The target is a DUF3630 family protein from Psychrosphaera, possibly a single domain of it.

Target sequence: MLIKRKTKLVAKFTYSLEKADETNITHISISPEPDWDDFSEFAAQFIGDIGAEVRADDYGMDRHQVDYELNGERYLLHYEHYSQSVWTEPQ

Starting nanobody sequence: EVQLVESGGGLVQPGGSLTLSCAASGFTHPIPFMAWYRQAPGKKRELVAFITRGGFTNYMDSVKGRFTISRDNAKNSVYLQMNSLRAEDTAVYYCAAESLSGPDDSWGQGTLVTVSS

All structures and outcomes here are computed rather than measured, with each effect judged by comparing predicted interfaces.

## Round 1: S99G

The binder's Ser99 (numbered sequentially along the chain) lies in CDR3 and makes a backbone hydrogen bond to target Lys19. Replacing it with glycine is computed to be unfavorable. The variant cannot be placed reliably on the target, so its contacts offer no explanation, and the starting design remains the parent sequence.

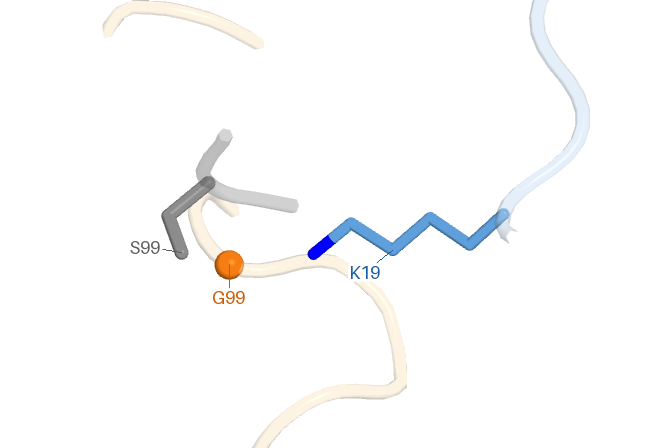
S99G is overlaid on the parent's pose near target Lys19, with the old side chain in gray, the new one in orange and the target in blue. In every panel, a dashed line is a polar contact in that particular model; the text counts only contacts that most of the models share.

## Round 2: F56W

In CDR2, Phe56 rests against target Ala11, Thr14, Tyr15 and Asp49. With tryptophan here, the nanobody is predicted to bind more weakly. Its position is uncertain, though the larger ring may fit this patch poorly.

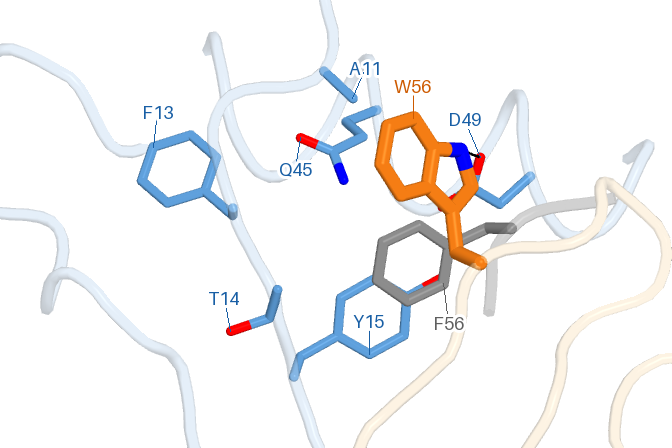
F56W is shown with target Ala11, Thr14, Tyr15 and Asp49.

## Round 3: F50Y+G102H

Phe50 of CDR2 lies against target Tyr15, while Gly102 of CDR3 hydrogen-bonds through its backbone to target Lys19. The modelled interface deteriorates when both are replaced. No dependable arrangement emerges, and either the added hydroxyl or the new histidine could be responsible.

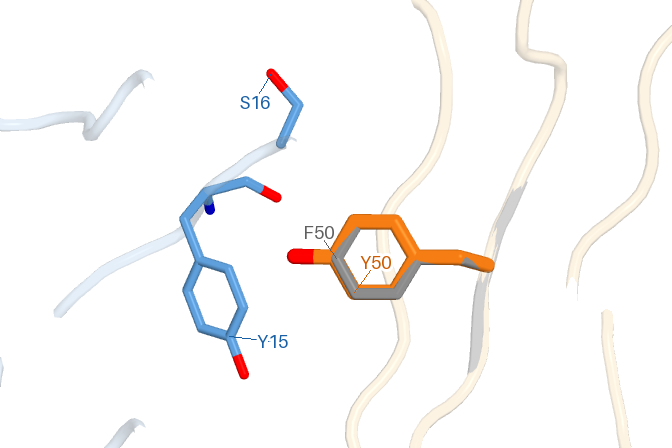
F50Y is superimposed on the parent's pose beside target Tyr15 and Ser16.

## Round 4: H29N

His29 in CDR1 touches target Asn71. The asparagine variant is expected to be a weaker binder. Its contacts are unresolved, but a small amide may cover the target residue less well than a histidine ring does.

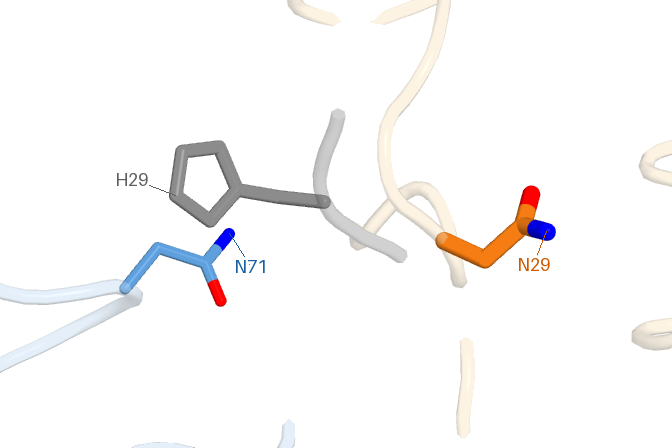
H29N is laid onto the parent's pose next to target Asn71.

## Round 5: F56R

Arginine takes the place of the binder's Phe56, whose ring meets target Ala11, Thr14, Tyr15 and Asp49. This replacement is predicted to be damaging, and no clear binding mode results. In this parent, a positive charge near the target aspartate apparently fails to make up for the ring.

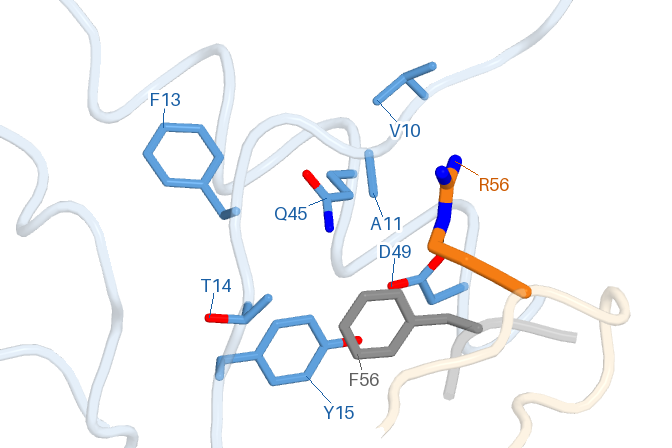
F56R appears among target Ala11, Thr14, Tyr15, Gln45 and Asp49.

## Round 6: F33Y+F56S

Phe33 of CDR1 sits on target Leu17, Phe46 and Ile50, and Phe56 of CDR2 covers the patch around target Tyr15 and Asp49. Together the replacements are computed to be unfavorable, leaving the complex poorly defined. A hydroxyl among hydrophobic residues and the loss of a ring are both plausible costs, but they are not separated here.

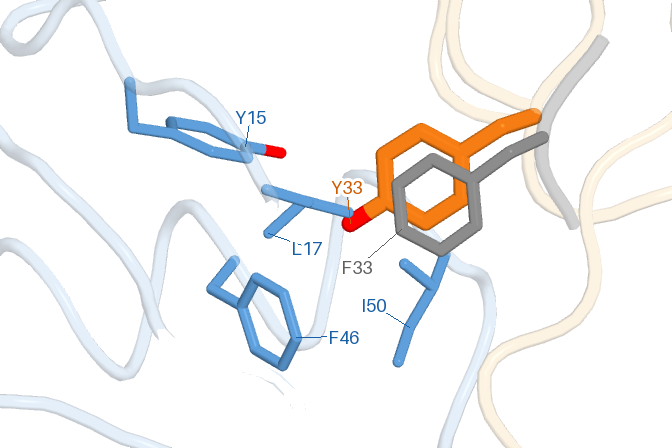
F33Y is drawn with target Tyr15, Leu17, Phe46 and Ile50.

## Round 7: F50N+G102Y

The binder's Phe50 contacts target Tyr15, and its Gly102 backbone bonds to target Lys19. With asparagine and tyrosine in their places, predicted binding weakens. There is no trustworthy structure to interpret, and as in round 3, neither position can be blamed alone.

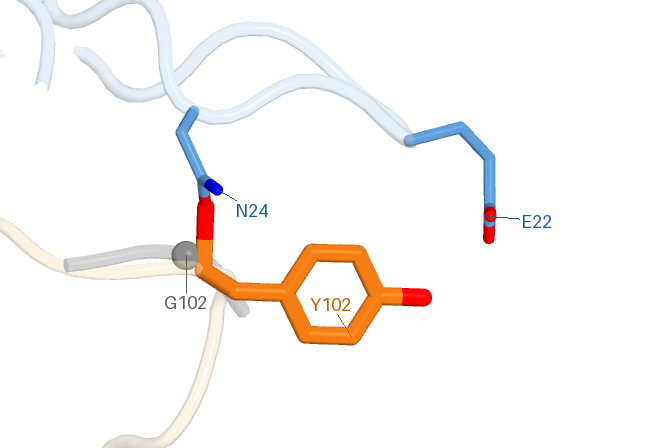
G102Y is shown near target Glu22 and Asn24.

## Round 8: N58D

Asn58 in CDR2 hydrogen-bonds to the backbone of target Tyr15. Aspartate is predicted to be damaging. The variant's placement is doubtful, but if the bond needs the asparagine amide as a donor, a carboxylate could not supply it.

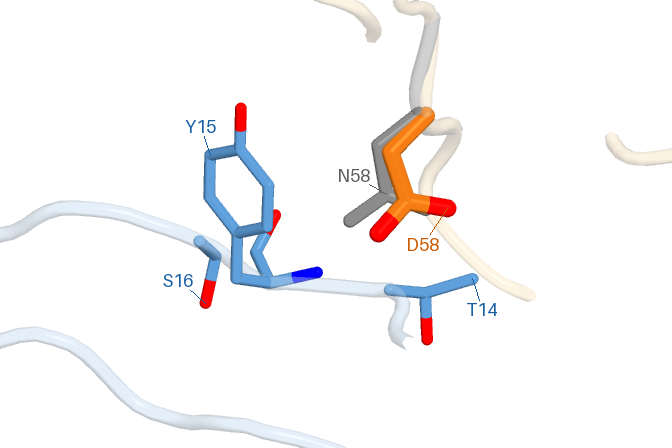
N58D is overlaid on the parent's pose alongside target Thr14, Tyr15 and Ser16.

## Round 9: H29S+G54Y

His29 of CDR1 leans on target Asn71, and Gly54 of CDR2 shares a backbone-to-backbone hydrogen bond with target Asp49. The double variant is expected to be a weaker binder, with no settled orientation. Serine may give up packing, or tyrosine may crowd the closely spaced backbones.

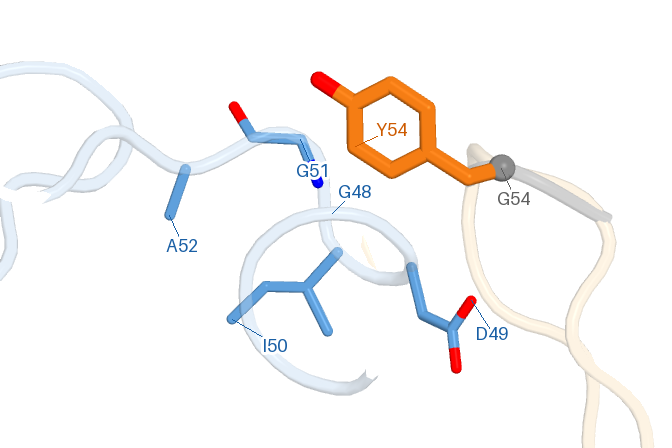
G54Y is set onto the parent's pose by target Gly48, Asp49, Ile50 and Gly51.

## Round 10: S99R

Arginine replaces the binder's Ser99, whose backbone bonds to target Lys19. The modelled interface deteriorates. Repulsion from the lysine is conceivable, but the geometry is too uncertain to establish a cause.

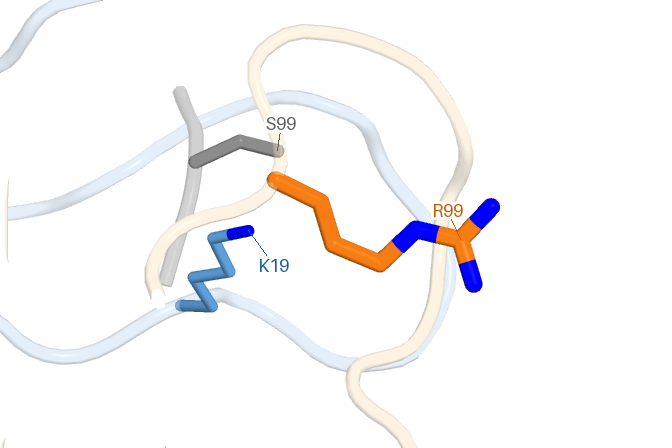
S99R is superimposed on the parent's pose beside target Lys19.

## Round 11: N58D+L100I

Asn58 of CDR2 bonds to the target's Tyr15 backbone, and Leu100 of CDR3 nestles against target Tyr68 and Tyr75. The pair of replacements is computed to be unfavorable and yields no reliable complex. Since N58D is already unfavorable alone, the effect of isoleucine remains unknown.

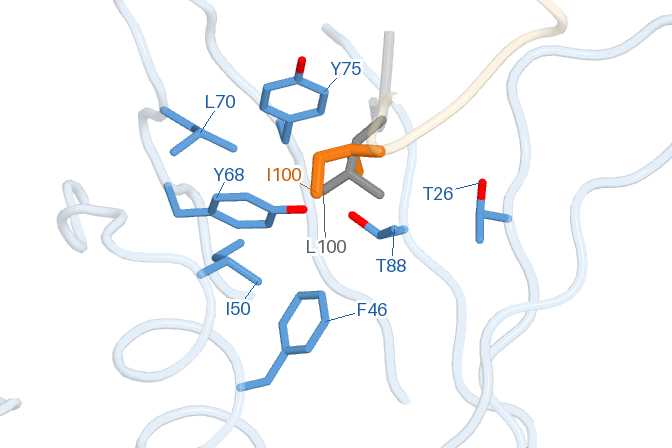
L100I is drawn with target Thr26, Tyr68, Leu70 and Tyr75.

## Round 12: G54A+F56R

In CDR2, Gly54 bonds backbone to backbone with target Asp49, and Phe56 contacts target Ala11, Thr14, Tyr15 and Asp49. This variant is predicted to bind more tightly and becomes the parent sequence.

Ala54 keeps the backbone bond and adds packing against target Asp49, while Arg56 lies against the same aspartate and forms a salt bridge with it. The binder's Pro32 and Arg53 now reach target Ile50, and its Phe33 reaches target Tyr15. In exchange, binder Pro30, Asn58 and Asp105 lose their respective polar links to target Asn71, Tyr15 and Lys19. F56R alone is unfavorable in round 5, so alanine makes the difference in this pairing, perhaps by seating the loop where arginine can use its charge.

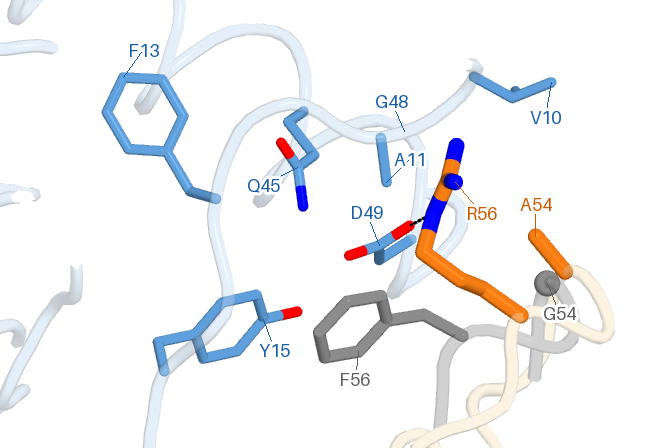
G54A+F56R is shown with target Tyr15, Gln45, Gly48 and Asp49.

## Round 13: R56F

The binder's Arg56, salt-bridged to target Asp49, returns to phenylalanine while Ala54 stays. The result is expected to be a weaker binder than the parent sequence, so arginine is retained. The ring touches only target Asp49, and binder Pro103 loses contact with target Glu22. The likely cost is giving up the salt bridge without recovering the ring's broader packing.

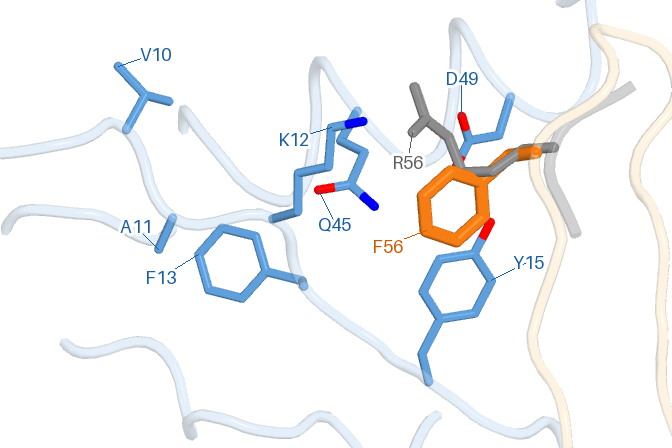
R56F appears with target Ala11, Tyr15, Gln45 and Asp49.

## Round 14: P32N+S99E

Pro32 of CDR1 rests on target Ile50 and Leu70, and Ser99 of CDR3 has its backbone bond to target Lys19. Replacing both is predicted to be severely damaging, and no credible binding mode remains. Losing a rigid, nonpolar residue at a hydrophobic patch could explain this, although glutamate may also contribute.

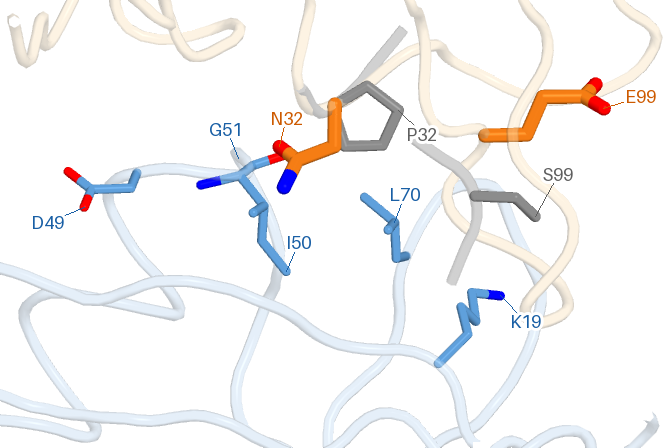
P32N+S99E is overlaid on the parent's pose with target Lys19, Ile50 and Leu70.

## Round 15: P103R

Pro103 in CDR3 contacts target Glu22 and Thr23. Arginine is predicted to be tolerated, with essentially no net change, and the parent sequence keeps proline.

The arginine only grazes target Lys19. Binder Leu100 gains contact with target Phe46, and binder Asp105 regains its salt bridge to target Lys19. Meanwhile, binder Ser101 leaves target Tyr75 and binder Gly102 loses its bond to the lysine, so gains and losses seem to cancel.

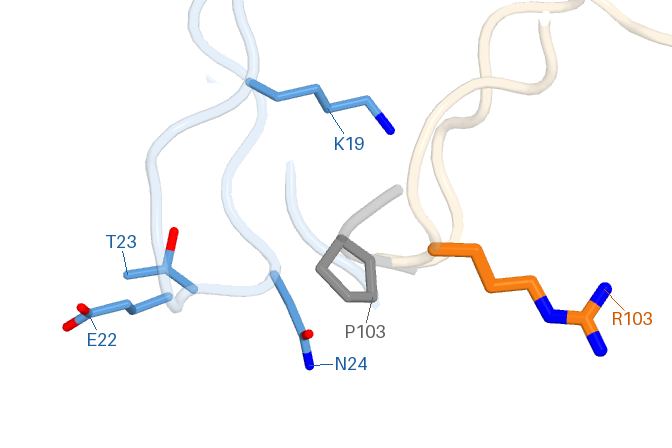
P103R is drawn beside target Lys19, Glu22, Thr23 and Asn24.

## Round 16: R53I+R56F

Arg53 of CDR2 lies against target Ile50 and hydrogen-bonds to target Asn71 and, through its backbone, to the backbone of target Asp49. The binder's Arg56 forms a salt bridge with that aspartate. With both replaced, the modelled interface improves greatly, and this variant becomes the parent sequence.

Ile53 packs against target Ile50, and Phe56 spreads over target Thr14, Tyr15 and Asp49. Hydrogen bonds return from binder Pro30 to target Asn71 and from binder Asn58 to the target's Tyr15 backbone, and binder Ser99 adds one to target Lys19. Some CDR1 packing is lost, that of Pro32 with target Ile50 and of Phe33 with target Tyr15 and Phe46.

Because R56F alone is unfavorable in round 13, Ile53 is what turns the result around. A compact hydrophobic side chain probably suits target Ile50 and lets CDR2 settle where the phenylalanine can pack more fully.

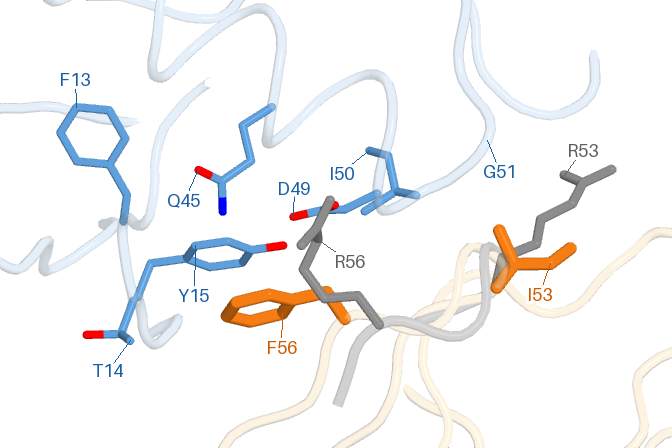
R53I+R56F is shown with target Thr14, Tyr15, Asp49 and Ile50.

## Round 17: S99W

The binder's Ser99 now bonds to target Lys19 through both backbone and side chain. Tryptophan is computed to be unfavorable and is not carried forward.

Trp99 keeps only the backbone bond. Binder Ser101 gains contacts with target Tyr75 and Pro90, but binder Leu100 loses those with target Thr26 and Thr88, and binder Gly102 no longer bonds to the lysine. The bulky ring may push CDR3 into a less suitable shape.

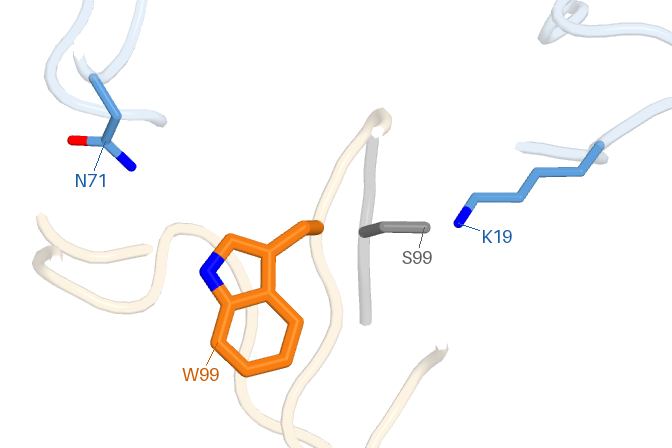
S99W appears with target Lys19 and Asn71.

## Round 18: S99G

Glycine replaces the same binder serine, removing the hydroxyl that bonds to target Lys19. The replacement is predicted to be advantageous and enters the parent sequence.

Gly99 retains the backbone bond, and neighboring Glu98 gains a salt bridge to target Lys19. Binder Gly102 loses its bond to that lysine, and binder Leu100 parts from target Thr88. Glycine may give the loop freedom to bring the glutamate into reach. The same replacement is unfavorable in round 1, so the benefit appears to depend on the altered CDR2.

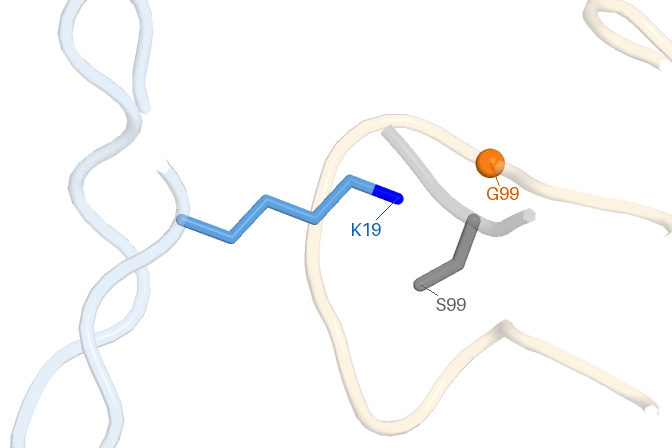
S99G is drawn next to target Lys19.

## Round 19: D104L

Asp104 of CDR3 makes only glancing contact with target Tyr75. With leucine here, the nanobody is predicted to bind far more weakly, and the parent sequence stands. The variant has no well-defined placement, and so slight a contact does not explain so large a loss. The aspartate might instead support the loop's own shape.

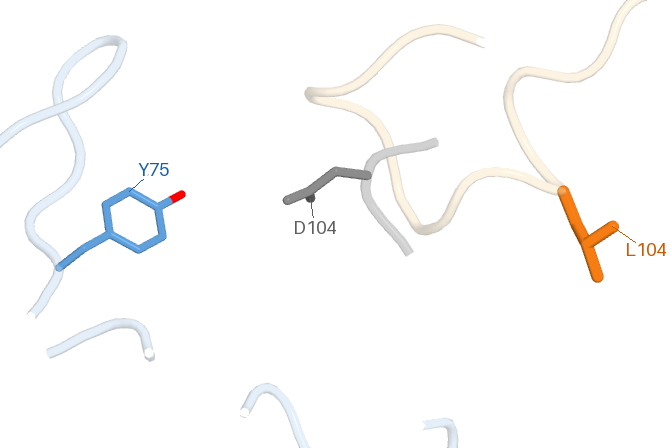
D104L is laid onto the parent's pose near target Tyr75.

## The best design and what the predictions favor

The best design overall is that of round 18, which carries R53I+G54A+S99G and is expected to be a much stronger binder than the starting nanobody. Its interface is modelled with confidence.

Final sequence: EVQLVESGGGLVQPGGSLTLSCAASGFTHPIPFMAWYRQAPGKKRELVAFITIAGFTNYMDSVKGRFTISRDNAKNSVYLQMNSLRAEDTAVYYCAAEGLSGPDDSWGQGTLVTVSS

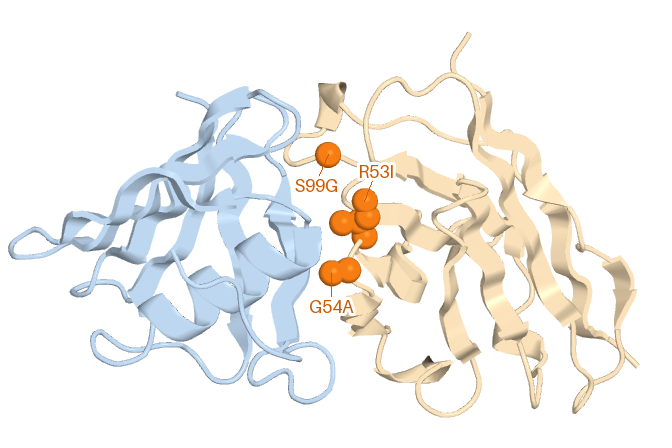
The whole final complex is shown with the target in pale blue, the binder in pale orange and the side chains that differ from the start as orange spheres.

In CDR2, the predictions favor a close fit against the target's helical Asp49 and Ile50. The binder supplies hydrophobic Ile53, small Ala54 and a hydrogen bond from Thr52. Along the target strand carrying Tyr15, it uses aromatic Phe50 and Phe56 and the neutral amide of Asn58. Position 56 is best chosen together with its neighbors: arginine is preferred to phenylalanine beside Arg53 and Ala54, but the best combination tried is Ile53, Ala54 and Phe56.

In CDR1, the favored design keeps nonpolar Pro32 on target Leu70 and Phe33 on target Leu17 and Ile50, while His29 and the Pro30 backbone engage target Asn71. In CDR3, it sets Leu100 against target Tyr68, Leu70 and Tyr75, and surrounds target Lys19 with acidic Glu98 and Asp105 and the backbone of Gly99. That glycine is favored only in the parent carrying Ile53 and Ala54.

On the binder, the predictions argue against asparagine at 29, tryptophan at 56, aspartate at 58, bulky residues at 99 and especially leucine at 104. The unfavorable replacements at 32, 33, 50, 100 and 102, like tyrosine at 54, occur only in pairs, so the case against each is less certain.